A lone methionine sits midway along the binding site of this target, a plasmid-related protein from Clostridioides. The site is a long helical stripe of isoleucines and leucines, bordered by charged and polar side chains.

The target sequence: MDEKILELLQEIQNDIKGMKQDISDLKVGQVEIKDDLKEIKGDILKLDLKTEDTRRNIKLMQLDINKIETITNYNLNDIATLKAIK

The starting design, a 91-residue minibinder: SEREKNIADYKRQLAETQQAINDAQAEFQRLQAEYVQTVAEMLASKSKKERKKLFEKAQDILDEREATGWLIKYLKVKYQILLQLLAIAEL

Predicted structure:
Amino acid sequence: MDEKILELLQEIQNDIKGMKQDISDLKVGQVEIKDDLKEIKGDILKLDLKTEDTRRNIKLMQLDINKIETITNYNLNDIATLKAIK
Amino acid sequence: SEREKNIADYKRQLAETQQAINDAQAEFQRLQAEYVQTVAEMLASKSKKERKKLFEKAQDILDEREATGWLIKYLKVKYQILLQLLAIAEL
Repeated sequence: MDEKILELLQEIQNDIKGMKQDISDLKVGQVEIKDDLKEIKGDILKLDLKTEDTRRNIKLMQLDINKIETITNYNLNDIATLKAIK
Repeated sequence: SEREKNIADYKRQLAETQQAINDAQAEFQRLQAEYVQTVAEMLASKSKKERKKLFEKAQDILDEREATGWLIKYLKVKYQILLQLLAIAEL
């Protein structure tokens, strides 16, 4: 009887040790998930900043093209005047 | 004549340049769609290694898209110059 109770208590101790290890493993996994999410958030921020920089540069390119088109139209009008005099 | 040959060549270059602009504009839009898909795949991936590959790919797509933007600017400038050269040749 007493030896049977002792064996049962030892099995309970082993189960508790296993549960403690499982809880520790879950805590480590939770920290890893949180770190992973922080890294993803940082990567998204970098992509967003790069996207905005590209959008700004494209806008500047479009403004430059508008200026060149305006100058071209003035020159074409001058050339048309020369052609008409002939 | 040499004049008529130059005029024909400018008109040919204008048509080719316009086609190149259209192609580059289509590529610019295709790269935007590819970027959106790549980011969606990155956010859906459970593999850290795969997410890093997709993050690098997303950065490369943004670089390629900006380079295509510069190509479009170059081609549009070339087009404007060809318009003026053609007009002068036709004087």

That methionine is the target's M61. The binder lays its second helix along the stripe, with some help from its first. Each round applies one or more substitutions to the incumbent, the best design so far. All structures and binding effects here come from calculation, and none from experiment.

Round 1 tries M42R+W70M. The binder's M42, in the first helix, rests against target I44, and its W70, in the second, covers target M61. The pair is predicted to bind far worse, with no reliable placement on the target. A charge beside isoleucine or the loss of a broad ring could be responsible.

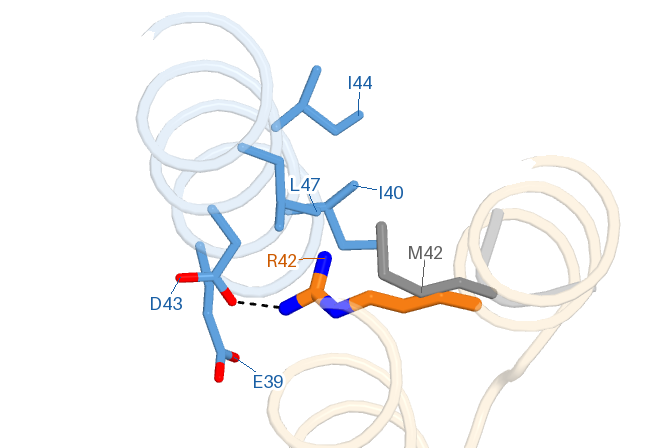
M42R near target I40, D43, I44 and L47, with the old side chain gray, the new one orange and the target's residues blue. These views use one predicted model apiece and draw its polar contacts as dashes; the text counts only contacts that most of the models share.

Round 2 makes M42T alone, again changing the binder's contact with target I44. The predicted effect is strongly negative, and the complex becomes uncertain. Threonine is short, partly polar and a poor helix former, so it probably cannot replace methionine's long nonpolar reach.

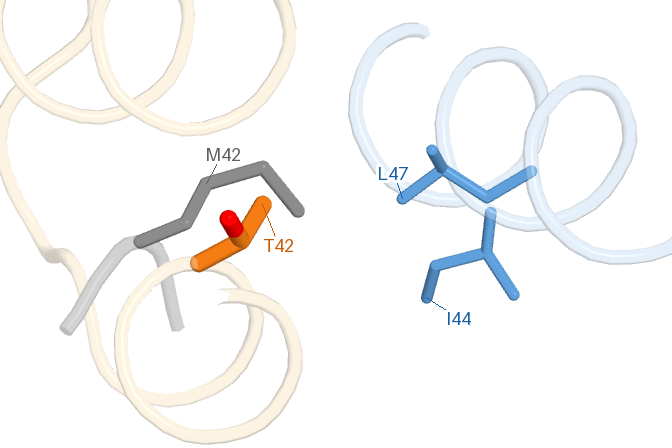
M42T beside target I44 and L47.

Round 3 combines R51N+W70I. Early in the second helix, the binder's R51 forms a salt bridge with target D36 and leans on target I40, while its W70 meets target M61. This is predicted to diminish binding sharply, leaving no dependable pose. Both new side chains are smaller, but their effects cannot be separated.

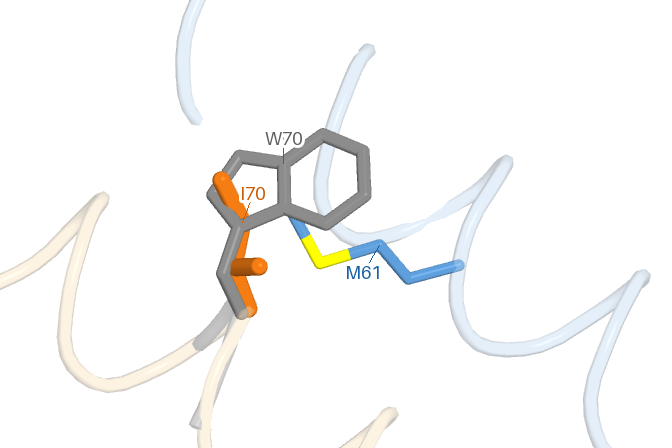
W70I with target M61, the variant overlaid on the earlier design's pose.

In round 4, K48Y replaces a binder lysine paired with target E39. The variant is predicted to bind much worse, and its position is unresolved. Tyrosine has no positive charge to offer this acidic end of the site, a plausible cause.

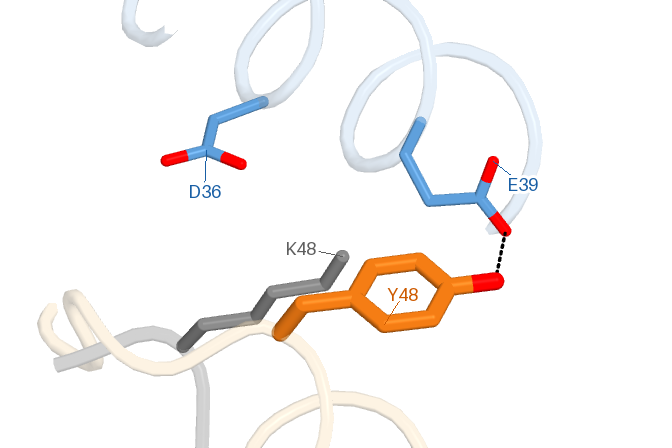
K48Y with target D36 and E39.

Round 5 tests K76R, where the binder's lysine lies against target I65. The predicted effect is negative, and no trustworthy complex emerges. The charge is unchanged, so perhaps arginine's broad polar tip fits less well beside the isoleucine.

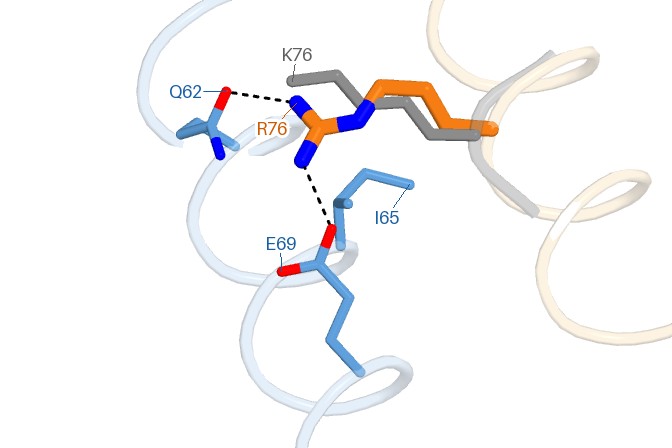
K76R near target Q62, I65 and E69.

Round 6 brings F55L+L91K. The binder's F55 spreads over target D43, K46 and L47. Its terminal L91 nestles among target I79, L82 and K83, with a backbone hydrogen bond to target K86. Together the substitutions are predicted to diminish binding greatly, and the docking is unclear. Losing the ring could matter, as could adding a positive charge near the target's lysines.

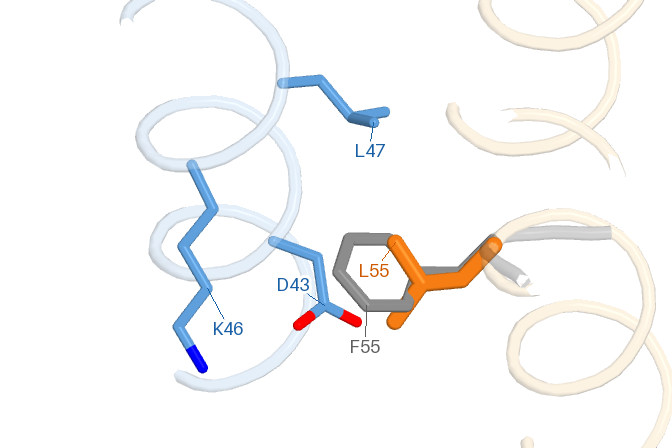
F55L with target D43, K46 and L47, the variant superposed on the earlier design's pose.

Round 7 pairs K76P+L83F. The binder's K76 contacts target I65, and its L83 only grazes target L76. This design is predicted to bind far worse and has no convincing placement. Proline interrupts a helix's backbone hydrogen bonds, making it the natural suspect, though the phenylalanine may contribute.

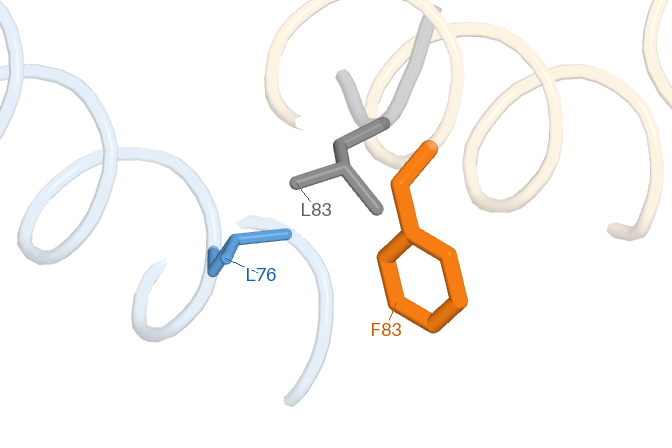
L83F beside target L76.

Round 8 makes Y35W in the binder's first helix, where the tyrosine brushes target L47 and T51. It is predicted to diminish binding. The tryptophan only skims target T51, while binder M42 loses its contact with target I44 and binder E66 its hydrogen bond to target T54. The larger ring may nudge the helices out of position.

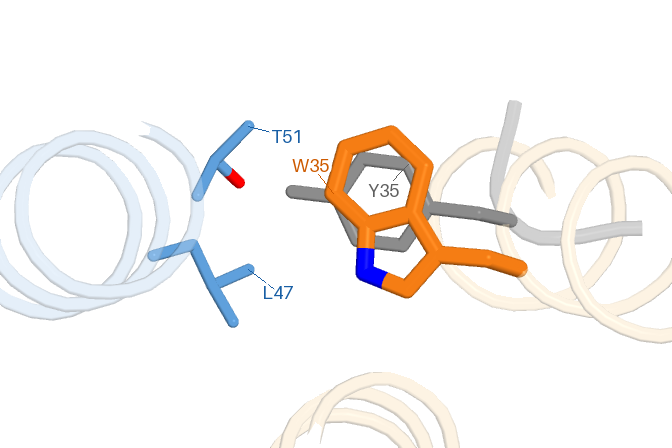
Y35W with target L47 and T51.

Round 9 applies F55M to the binder ring that covers target D43, K46 and L47. The predicted effect is large and negative, with no settled pose. Methionine is hydrophobic too, so this result, in keeping with round 6, suggests a need for a broad, rigid surface.

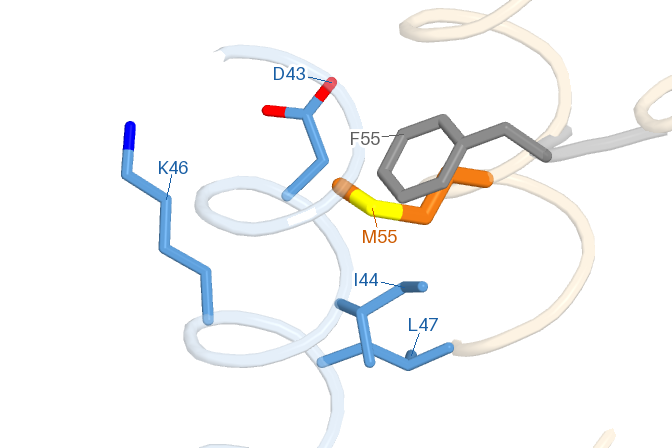
F55M among target D43, I44, K46 and L47.

In round 10, Q59S shortens a binder glutamine in faint contact with target L47 and K50. Predicted binding is essentially unchanged, and the incumbent stays. The serine hydrogen-bonds to target K50, including through backbone, but such bonds at an exposed edge may gain little over bonds to water.

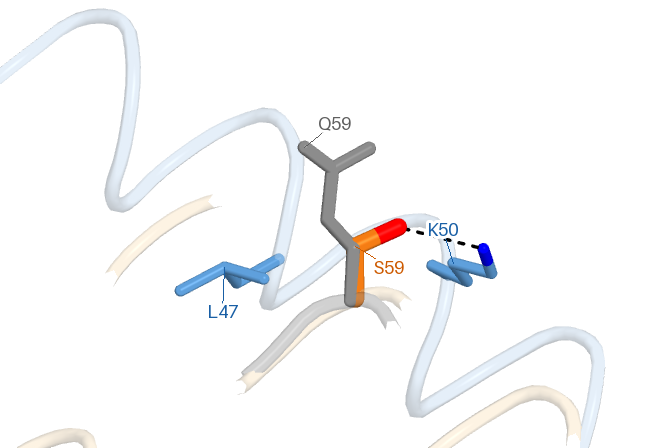
Q59S near target L47 and K50.

Round 11 tries K52E at the binder lysine that forms a salt bridge with target D43. The variant is predicted to bind much worse and cannot be placed with confidence. Reversing the charge probably turns attraction into repulsion, with target E39 also nearby.

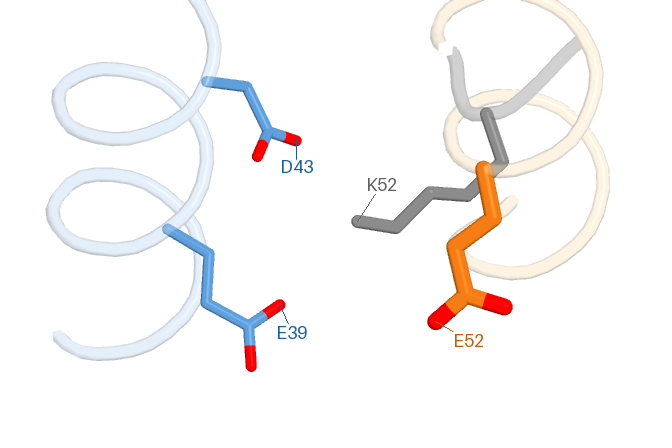
K52E with target E39 and D43.

Round 12 joins K48M+L62F. The binder's K48 pairs with target E39, and its L62, midway along the second helix, presses against target K50. The combination is predicted to diminish binding severely, and the pose is in doubt. The lost charge echoes round 4, but the added bulk could also be at fault.

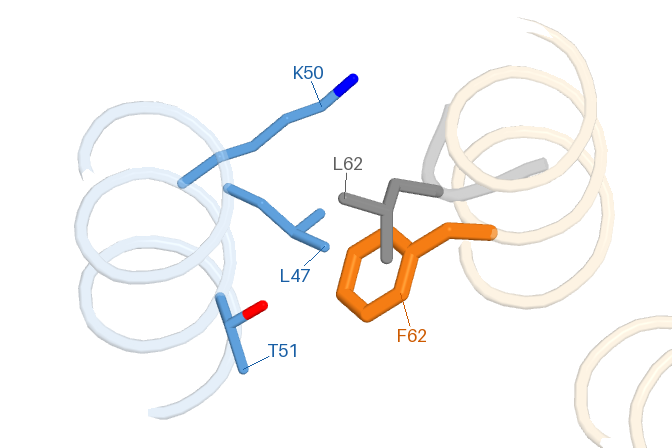
L62F near target L47, K50 and T51.

Round 13 tests R51V on its own, at the binder arginine that engages target D36 and I40. The predicted effect is strongly negative, without a credible complex. Valine, like the asparagine of round 3, lacks both the charge for the aspartate and, presumably, the length to cover the isoleucine.

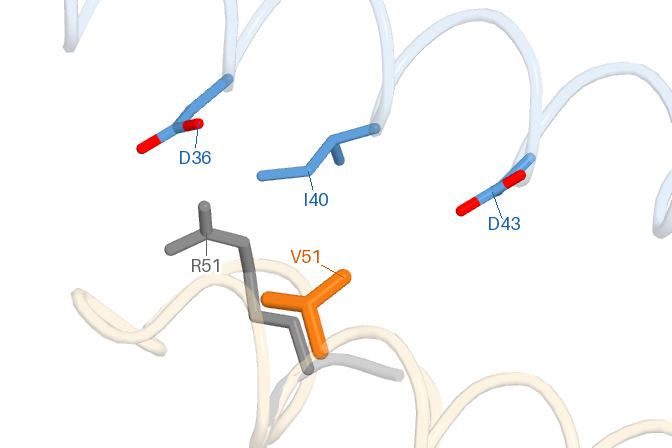
R51V with target D36, I40 and D43.

Round 14 makes G69A, where a glycine in the binder's second helix scarcely reaches target I58 and M61. This design is predicted to bind better and becomes the incumbent. The new methyl group sits against both target residues, and binder V77 gains contact with target I68. Alanine probably fills a small hydrophobic gap while steadying the helix, which glycine tends to loosen.

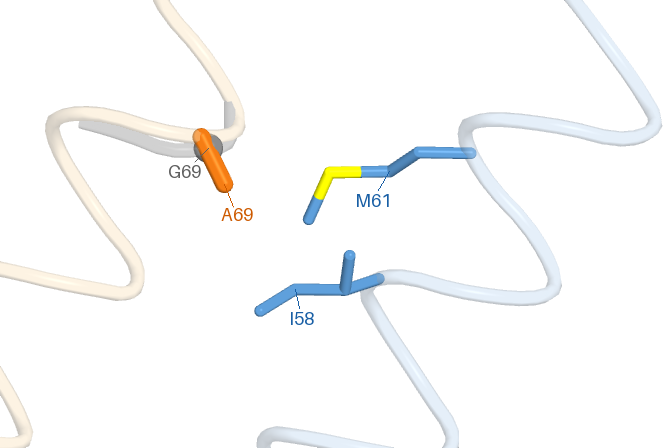
G69A beside target I58 and M61.

Round 15 adds E66D to the incumbent. The binder's glutamate hydrogen-bonds to target T54 and N57 and lies against the latter, although it is near the like charge of target D53. The substitution is predicted to diminish binding. Aspartate keeps only glancing contact with target T54 and N57, apparently because it is one carbon too short for those bonds.

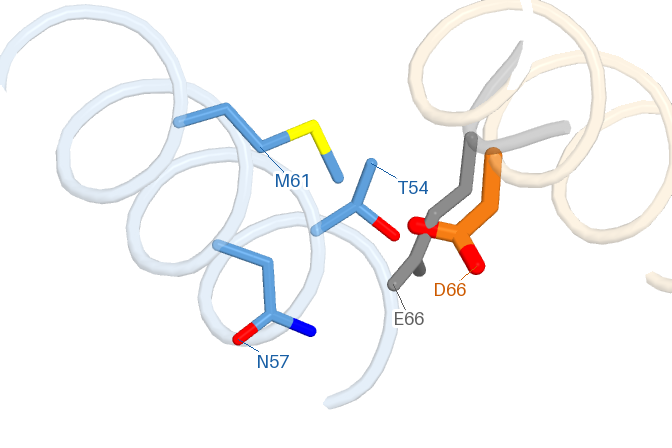
E66D with target T54, N57 and M61.

Round 16 tries L62F by itself, at the binder leucine against target K50. It is predicted to bind far worse, and no clear arrangement is found. The phenylalanine is thus enough to cause a large drop, perhaps because its ring crowds the space between the helices.

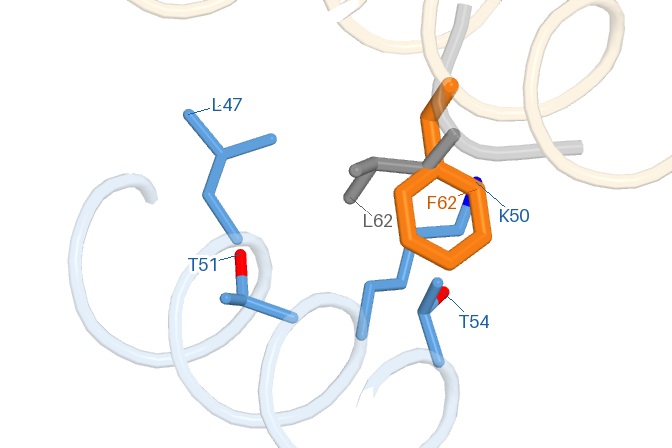
L62F among target L47, K50, T51 and T54.

Round 17 tests L62I at the same binder leucine, still resting on target K50. The predicted effect is positive, and L62I joins G69A in the incumbent. Isoleucine keeps that contact and also reaches target T54. Binder E66 now nestles against target T54 as well and, in this model, is clear of target D53. Since leucine and isoleucine are the same size, the branch near the backbone probably supplies a better shape.

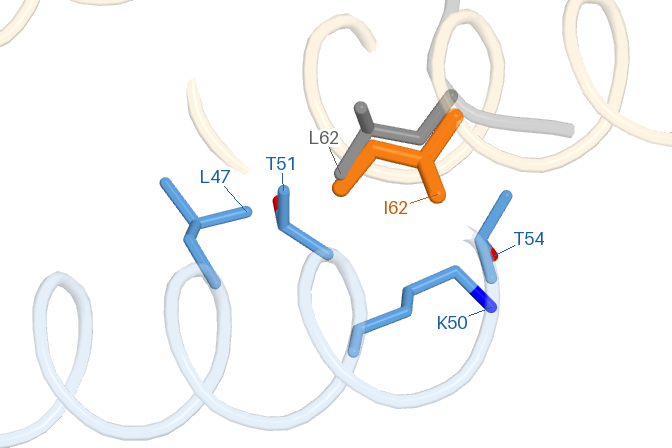
L62I among target L47, K50, T51 and T54.

Round 18 combines M42Y+K73F. In the incumbent, binder M42 touches target L47, while binder K73 stretches across target M61, D64 and I65, forming a salt bridge with the aspartate. The pair is predicted to boost binding, and both substitutions are kept. The tyrosine covers target I40, D43 and I44 and hydrogen-bonds to D43. The phenylalanine retains the lysine's neighbors without the salt bridge. Binder I62 loses contact with target T54, and binder V77 with target I68. Broader coverage of the hydrophobic stripe may outweigh these losses, but neither ring can be credited separately.

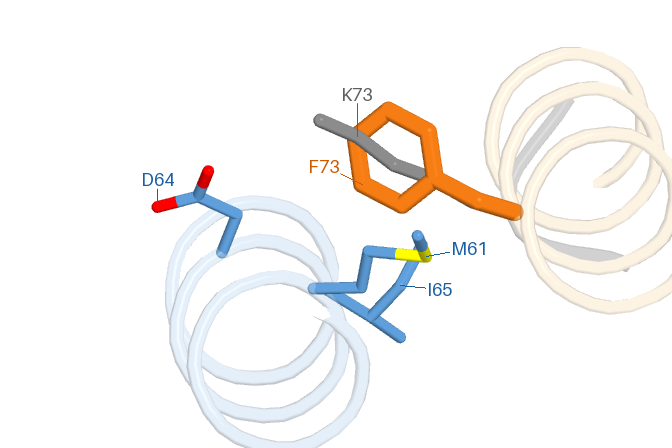
K73F with target M61, D64 and I65.

The best design overall carries M42Y+L62I+G69A+K73F. It is predicted to bind far better than the start, and its interface is modelled with confidence.

Its sequence: SEREKNIADYKRQLAETQQAINDAQAEFQRLQAEYVQTVAEYLASKSKKERKKLFEKAQDIIDEREATAWLIFYLKVKYQILLQLLAIAEL

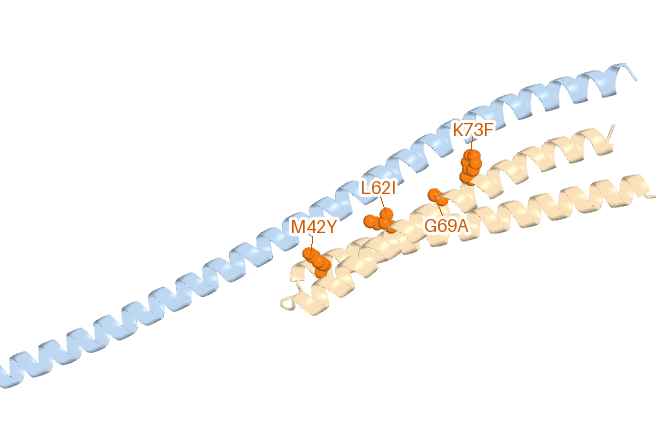
The whole final complex, with the target pale blue, the binder pale orange and side chains that differ from the start as orange spheres.

For this target, the predictions favor close nonpolar coverage along the stripe. At the center, target I58, M61 and I65 are covered by the binder's F28, A69, W70, F73 and K76, with alanine preferred to glycine at 69. Around target I40, I44 and L47, the favored design uses aromatic rings at binder 42 and 55. The rings at 42 and 73 are supported only as a pair. Binder 62 appears to want a compact, branched side chain, with isoleucine ahead of leucine.

Along the polar border, the predictions favor long side chains: binder R51 for target D36, and binder E66 for target T54 and N57, even though target D53 is close again in the final model. They also favor keeping binder K48 and K52 near the target's acidic end, although their starting salt bridges are absent from that model. At the far end, binder Q80 and Q84 hydrogen-bond to target T72, and binder A87, I88 and L91 cover target I79, but no round tests these individually.

In the binder, the predictions argue against shortening 42, 51 or 66, removing the ring at 55, and putting an acid at 52. They also disfavor tryptophan at 35, phenylalanine at 62 and arginine at 76, while general chemistry warns against proline within the long binding helix.